# Side-chain replacements in a minibinder against a Tindallia universal stress protein

The starting design was a 73-residue minibinder, modelled with a helix and a strand lying against a nucleotide-binding universal stress protein (UspA family) from Tindallia.

Target sequence: MKLLVCVDGSKQGWKALNKAIEIASGCSINEVTLIHVYESVEKNYWIATGEGYYPTEEDFEKLKGLQQNMAEKRKKMLDECAAKFKEEGINPGILLEEGHPAHTIARIADDGNYDMIIMGNRGLGGLKKIFLGSVSNAVIQETKASVLVVK

Starting binder sequence: SIELLAYLPPGKTVSKKELEEILKTAKELVKMINKAGIKPEETEFAVGNIRFYPDPSKAPKGKPPDLTVELNQ

Here is the predicted structure of the unmutated complex.
Amino acid sequence: MKLLVCVDGSKQGWKALNKAIEIASGCSINEVTLIHVYESVEKNYWIATGEGYYPTEEDFEKLKGLQQNMAEKRKKMLDECAAKFKEEGINPGILLEEGHPAHTIARIADDGNYDMIIMGNRGLGGLKKIFLGSVSNAVIQETKASVLVVK
Amino acid sequence: SIELLAYLPPGKTVSKKELEEILKTAKELVKMINKAGIKPEETEFAVGNIRFYPDPSKAPKGKPPDLTVELNQ
Repeated sequence: MKLLVCVDGSKQGWKALNKAIEIASGCSINEVTLIHVYESVEKNYWIATGEGYYPTEEDFEKLKGLQQNMAEKRKKMLDECAAKFKEEGINPGILLEEGHPAHTIARIADDGNYDMIIMGNRGLGGLKKIFLGSVSNAVIQETKASVLVVK
Repeated sequence: SIELLAYLPPGKTVSKKELEEILKTAKELVKMINKAGIKPEETEFAVGNIRFYPDPSKAPKGKPPDLTVELNQ
């Protein structure tokens, strides 16, 4: 059995990770991959402007700095998640992908022939409006894999 | 025993053979959850785009399930 575990550094993402460890350990599953999908910092940085707005060299340097800071945080988070699996004797694969979260997760799960995706009910953002589990709902609709949602 | 409320996506039809395979996989997934010591109410899951609710209180309100599945433990 091949597991794909979605991590995003949120409280719900950590809860899903811990349940994935319990399942993998309790069921003797050793084919585990951790995946984190992030959207481009560039897409989230640009501000819609009225006439005459043009990105300055300072704007590009700020974006570059943000990209590096986020890359370091993602690596640290993934290393921490992998370490928790290793404490249980499981050496997970690690995937870090840029793209649309639901589409990317579903594509990778299907292309890699994963049997089950484990994910949280919601991700980062902290907005109550996304409590509807929009990523998990989209993944369920787009993948052939079984999907376990941890609440 | 555990009772699962199951919901098909809108407009989806499922053959008898497909449904039997999906239910078999759902039963195996519940066994895995139980073996791991995980409480059913802490999860929901989907197999073949069919969504299953081990805790009925988490199912869509005001929408009757398309199927109800009883599992023996």

The binder's second strand paired with the target's last strand, forming backbone hydrogen bonds to target Val147 and Val149. Its first helix and the following loop covered target Met1, Lys19, Glu22, Ile23, Cys27 and Met116. All structures and effects on binding were computed predictions, not measurements.

## Threonine in place of Arg51

Binder Arg51, on the third strand, hydrogen-bonded to target Asn137. When threonine was put there, predicted binding went down, and the starting design was retained. Threonine only grazed target Ile140 and was probably too short to reach Asn137.

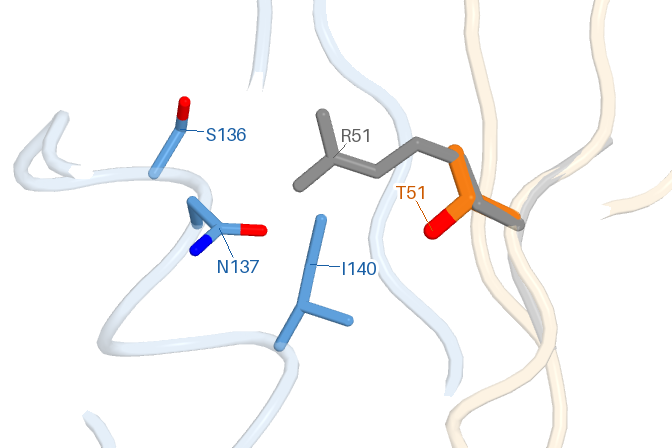
Threonine in place of Arg51, near target Ser136, Asn137 and Ile140, with the old side chain gray, the new one orange and target residues blue. Only one of the repeated predictions is pictured each time, with dashes for its possible hydrogen bonds; the text follows the consensus of the predictions, so the two can differ.

## Asparagine in place of Glu42, aspartate in place of Glu44

Binder Glu42, in a loop, formed a salt bridge with target Lys19, while Glu44, on the pairing strand, formed one with target Lys151. With both replacements applied, predicted binding was greatly reduced. The variant could not be placed reliably on the target. Removing one charge and shortening the other side chain may have disrupted both bridges, though the effects were not separated.

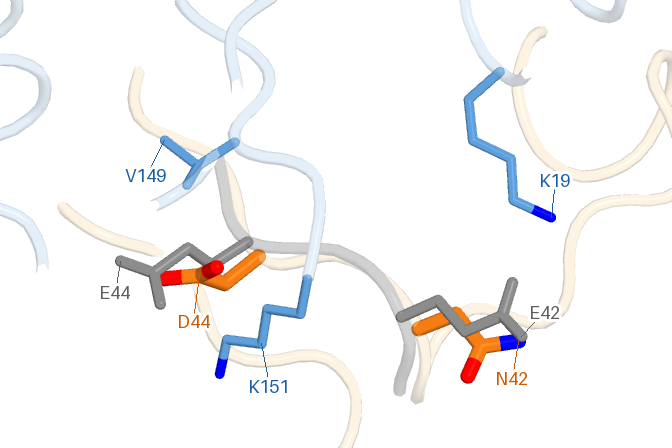
Asparagine in place of Glu42 and aspartate in place of Glu44, with target Lys19, Val149 and Lys151.

## Leucine in place of Lys35

Binder Lys35, on the first helix, rested against target Cys27. The leucine variant showed enhanced predicted binding and became the best design so far. Leucine touched the same cysteine, whose largely nonpolar side chain may suit an uncharged neighbor.

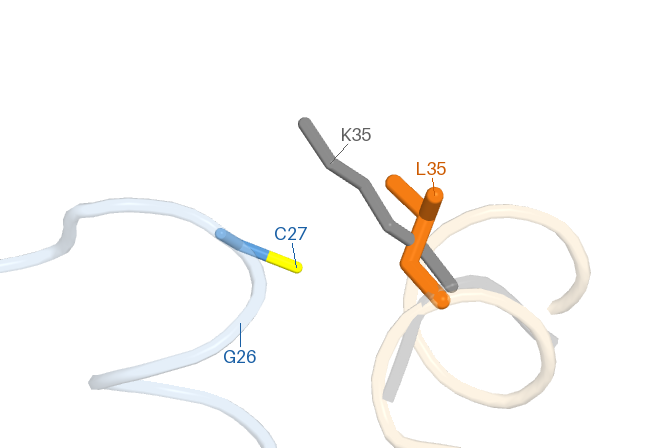
Leucine in place of Lys35, with target Gly26 and Cys27.

## Phenylalanine in place of Ala6, glycine in place of Asn49

Binder Ala6, on the first strand, had no lasting target contact, and loop residue Asn49 only brushed target Ile140 and Gln141. For this pair, the model expected binding to fall sharply. No dependable bound arrangement emerged. The bulky phenylalanine may have disturbed the binder's own fold.

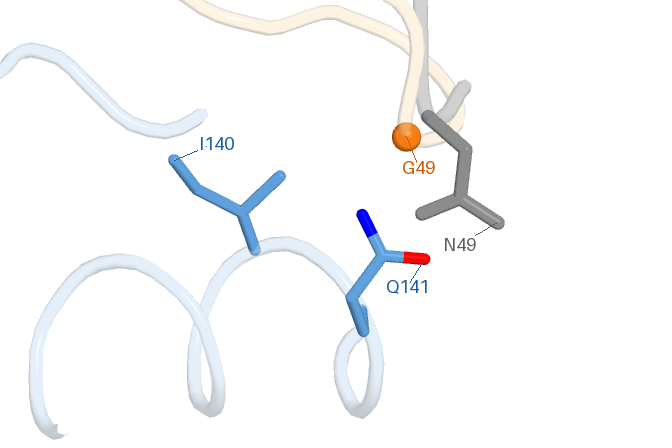
Glycine in place of Asn49, with target Ile140 and Gln141.

## Valine in place of Thr43

Binder Thr43, on the pairing strand, lay against target Leu148 and Val150. Through the change to valine, predicted affinity rose, and the replacement was carried forward. Valine kept both partners, probably suiting them better by exchanging a hydroxyl for a methyl group. Elsewhere, binder Leu35 gained contact with target Gly26, and binder Leu29 lost target Met116.

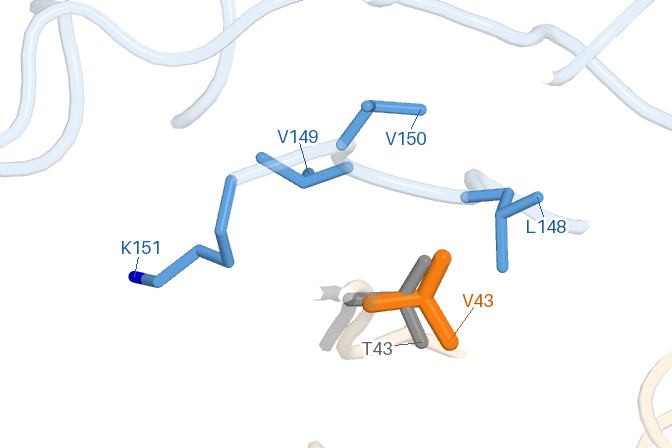
Valine in place of Thr43, with target Leu148 through Lys151.

## Glycine in place of Glu42

Binder Glu42 held target Lys19 through its side chain and target Lys151 through its backbone. With glycine, the binder was expected to bind less tightly than the best design so far. The backbone bond survived and binder Leu29 regained target Met116, so the cost probably came from losing the salt bridge and packing with Lys19.

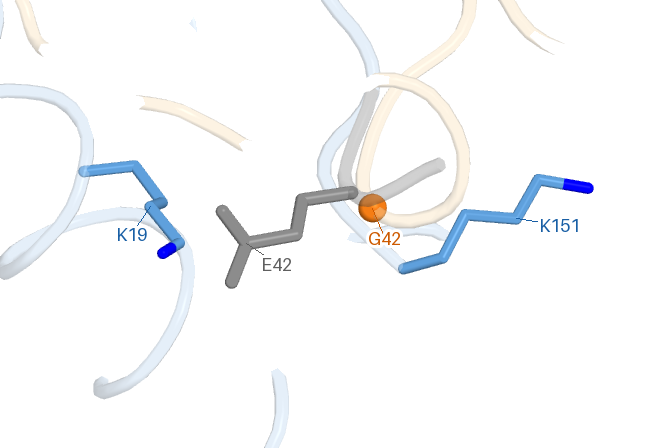
Glycine in place of Glu42, with target Lys19 and Lys151.

## Tyrosine in place of Phe45, valine in place of Pro60

Binder Phe45, on the pairing strand, pressed against target Leu148, while loop residue Pro60 made no consistent contact. When both were replaced, predicted binding went down steeply. Tyrosine still met Leu148 and valine stayed off the interface, so the contacts did not explain the loss. A buried hydroxyl or a loosened loop could have contributed.

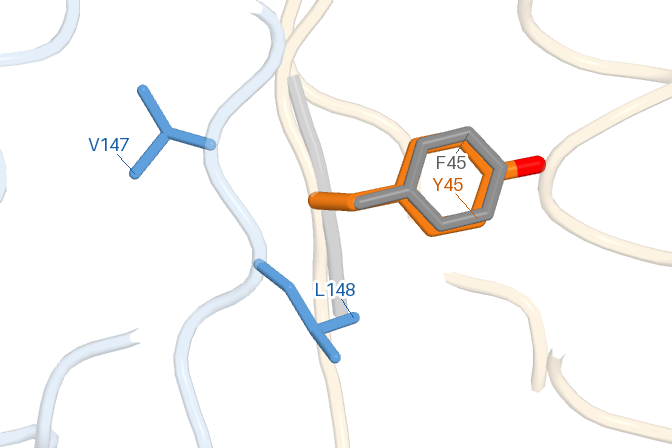
Tyrosine in place of Phe45, with target Val147 and Leu148.

## Leucine in place of Val43

Binder Val43 sat against target Leu148 and Val150. With leucine there, predicted binding was greatly reduced, and valine was kept. The variant's position on the target was uncertain. Leucine is also nonpolar, but it branches farther from the backbone and favors strands less, which may have unsettled the pairing.

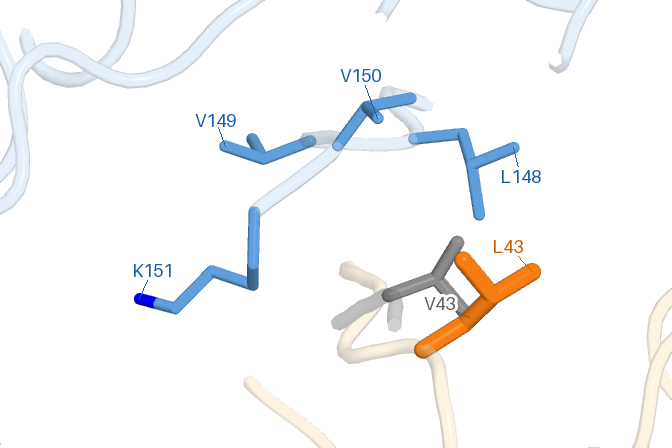
Leucine in place of Val43, overlaid on the earlier design's pose, with target Leu148 through Lys151.

## Tyrosine in place of Glu44, asparagine in place of Lys58

Binder Glu44 lay against target Val149 and Lys151, forming a salt bridge with the latter, while loop residue Lys58 had no regular partner. The double variant showed enhanced predicted binding and became the best design so far. Tyrosine gave up the bridge but kept both packing contacts and the backbone bond to Val149, and Asn58 now touched Lys151. The ring may cover the valine and the lysine's carbon chain well, but either replacement could account for the gain.

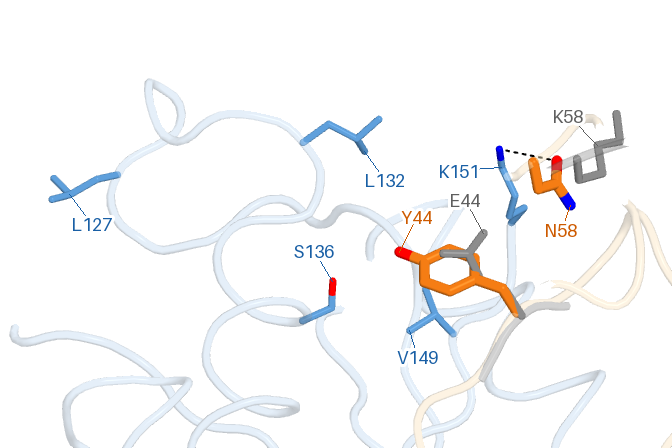
Tyrosine in place of Glu44 and asparagine in place of Lys58, with target Leu127, Leu132, Ser136, Val149 and Lys151.

## Tyrosine in place of Val43

Binder Val43 still contacted target Leu148 and Val150. For tyrosine, the model expected binding to hold, and valine stayed. The ring touched only Leu148, and binder Leu35 lost target Gly26 and Cys27. Size alone therefore seemed not to govern this position, and tyrosine may have been tolerated because, like valine, it favors strands.

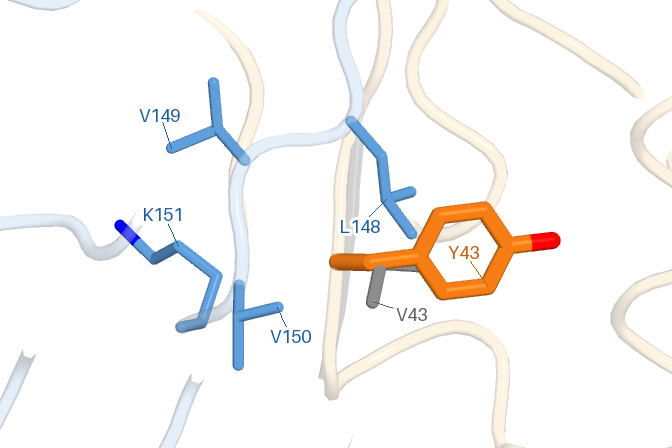
Tyrosine in place of Val43, with target Leu148 through Lys151.

## Arginine in place of Tyr44

Binder Tyr44 covered target Val149 and Lys151. Through the change to arginine, predicted affinity fell markedly. No convincing complex was obtained, possibly because the new positive charge repelled Lys151.

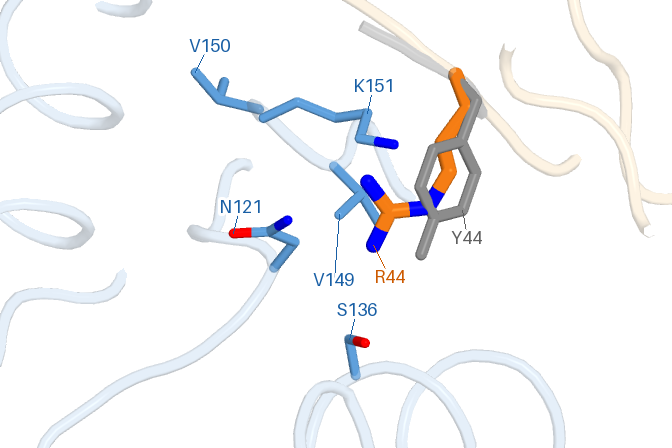
Arginine in place of Tyr44, overlaid on the earlier design's pose, with target Asn121, Ser136 and Val149 through Lys151.

## Isoleucine in place of Met32, lysine in place of Leu35

On the binder's first helix, Met32 touched target Met1 and Cys27, and Leu35 touched target Gly26 and Cys27. With both replaced, the binder was expected to bind about as tightly, and the pair was not adopted. Isoleucine kept methionine's partners, while lysine retained only Cys27. Leucine's earlier advantage may thus depend on the surrounding sequence.

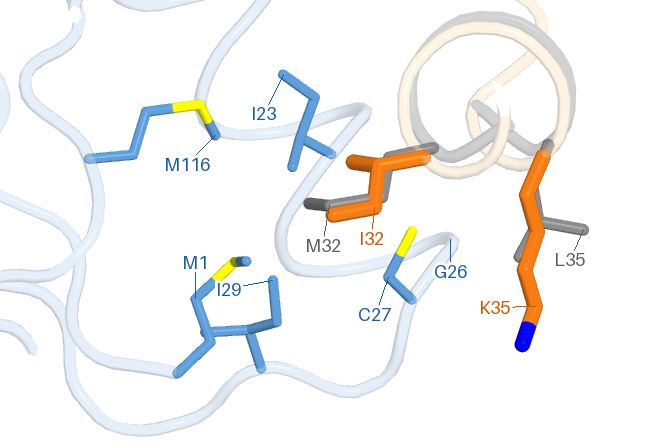
Isoleucine in place of Met32 and lysine in place of Leu35, with target residues including Met1, Gly26 and Cys27.

## Isoleucine in place of Met32

Binder Met32, against target Met1 and Cys27, was next replaced alone. With isoleucine introduced, predicted binding stayed flat, and methionine was retained. The contacts persisted, suggesting that either nonpolar side chain could cover this patch.

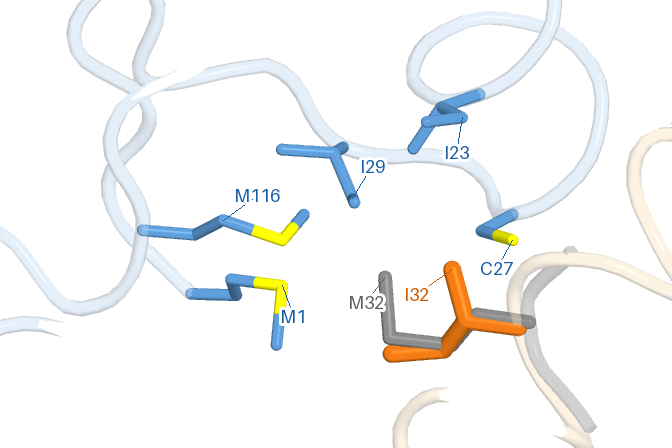
Isoleucine in place of Met32, with target Met1, Ile23, Cys27, Ile29 and Met116.

## Aspartate in place of Glu41

Binder Glu41, in a loop, only skimmed target Lys151. With aspartate applied, predicted binding was maintained, and the best design so far stood. The shorter acid was equally peripheral, which probably explains the indifference.

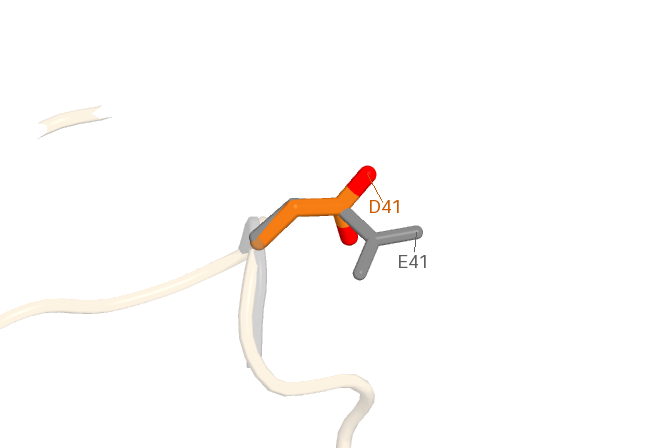
Aspartate in place of Glu41, with no target residue near enough to draw.

## Glutamine in place of Glu42, methionine in place of Val43

Binder Glu42 formed its salt bridge with target Lys19, and Val43 lay on target Leu148 and Val150. The double variant showed strongly diminished predicted binding. Glutamine lost the bridge and engaged only target Lys151, while methionine traded Val150 for Lys19. On the binder's helix, Ile33 and Leu35 lost their packing, although Ala36 gained target Gly26. Both the missing charge and a shifted helix may have contributed.

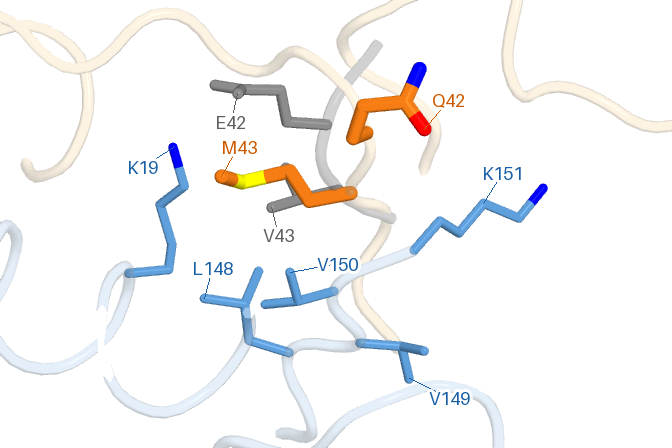
Glutamine in place of Glu42 and methionine in place of Val43, with target Lys19 and Leu148 through Lys151.

## Glycine in place of Asn49

Binder Asn49 lightly touched target Ile140 and Gln141. For glycine alone, the model expected binding to hold, and asparagine was kept. Glycine still grazed Ile140. This pointed to phenylalanine at binder position 6, alone or in combination, as the likely source of the earlier pair's loss.

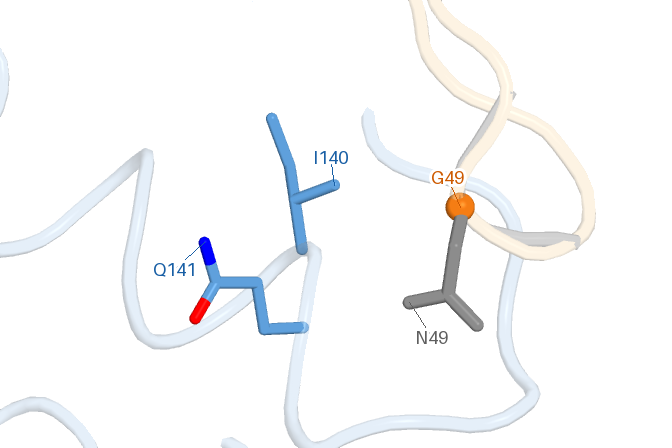
Glycine in place of Asn49, with target Ile140 and Gln141.

## The final design and what the predictions favor

The best design overall carried Leu35, Val43, Tyr44 and Asn58. Its interface was modelled with confidence, and its predicted binding was far better than that of the start.

Final binder sequence: SIELLAYLPPGKTVSKKELEEILKTAKELVKMINLAGIKPEEVYFAVGNIRFYPDPSNAPKGKPPDLTVELNQ

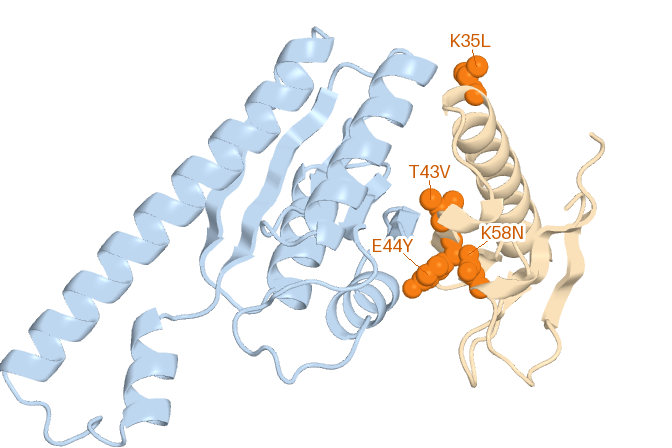
The final complex, with the target pale blue, the binder pale orange and side chains that differ from the start as orange spheres.

The predictions favored a binder strand paired with the target's last strand and bearing mostly nonpolar side chains. In the binder, that meant valine at position 43 against target Leu148 and Val150 (with tyrosine tolerated), Phe45 against Leu148, and Tyr44 together with Asn58 at target Lys151. Long polar side chains flanked this core, with binder Glu42 reaching target Lys19 and binder Arg51 reaching target Asn137. The helix over target Cys27 was more permissive, accepting methionine or isoleucine at position 32 and favoring leucine at 35 in one setting.

The predictions argued against removing the binder's charge at 42, shortening Arg51, or placing leucine at 43 or arginine at 44. Phenylalanine at 6, methionine at 43, aspartate at 44, tyrosine at 45 and valine at 60 also warrant caution, although each was tested only as part of a pair.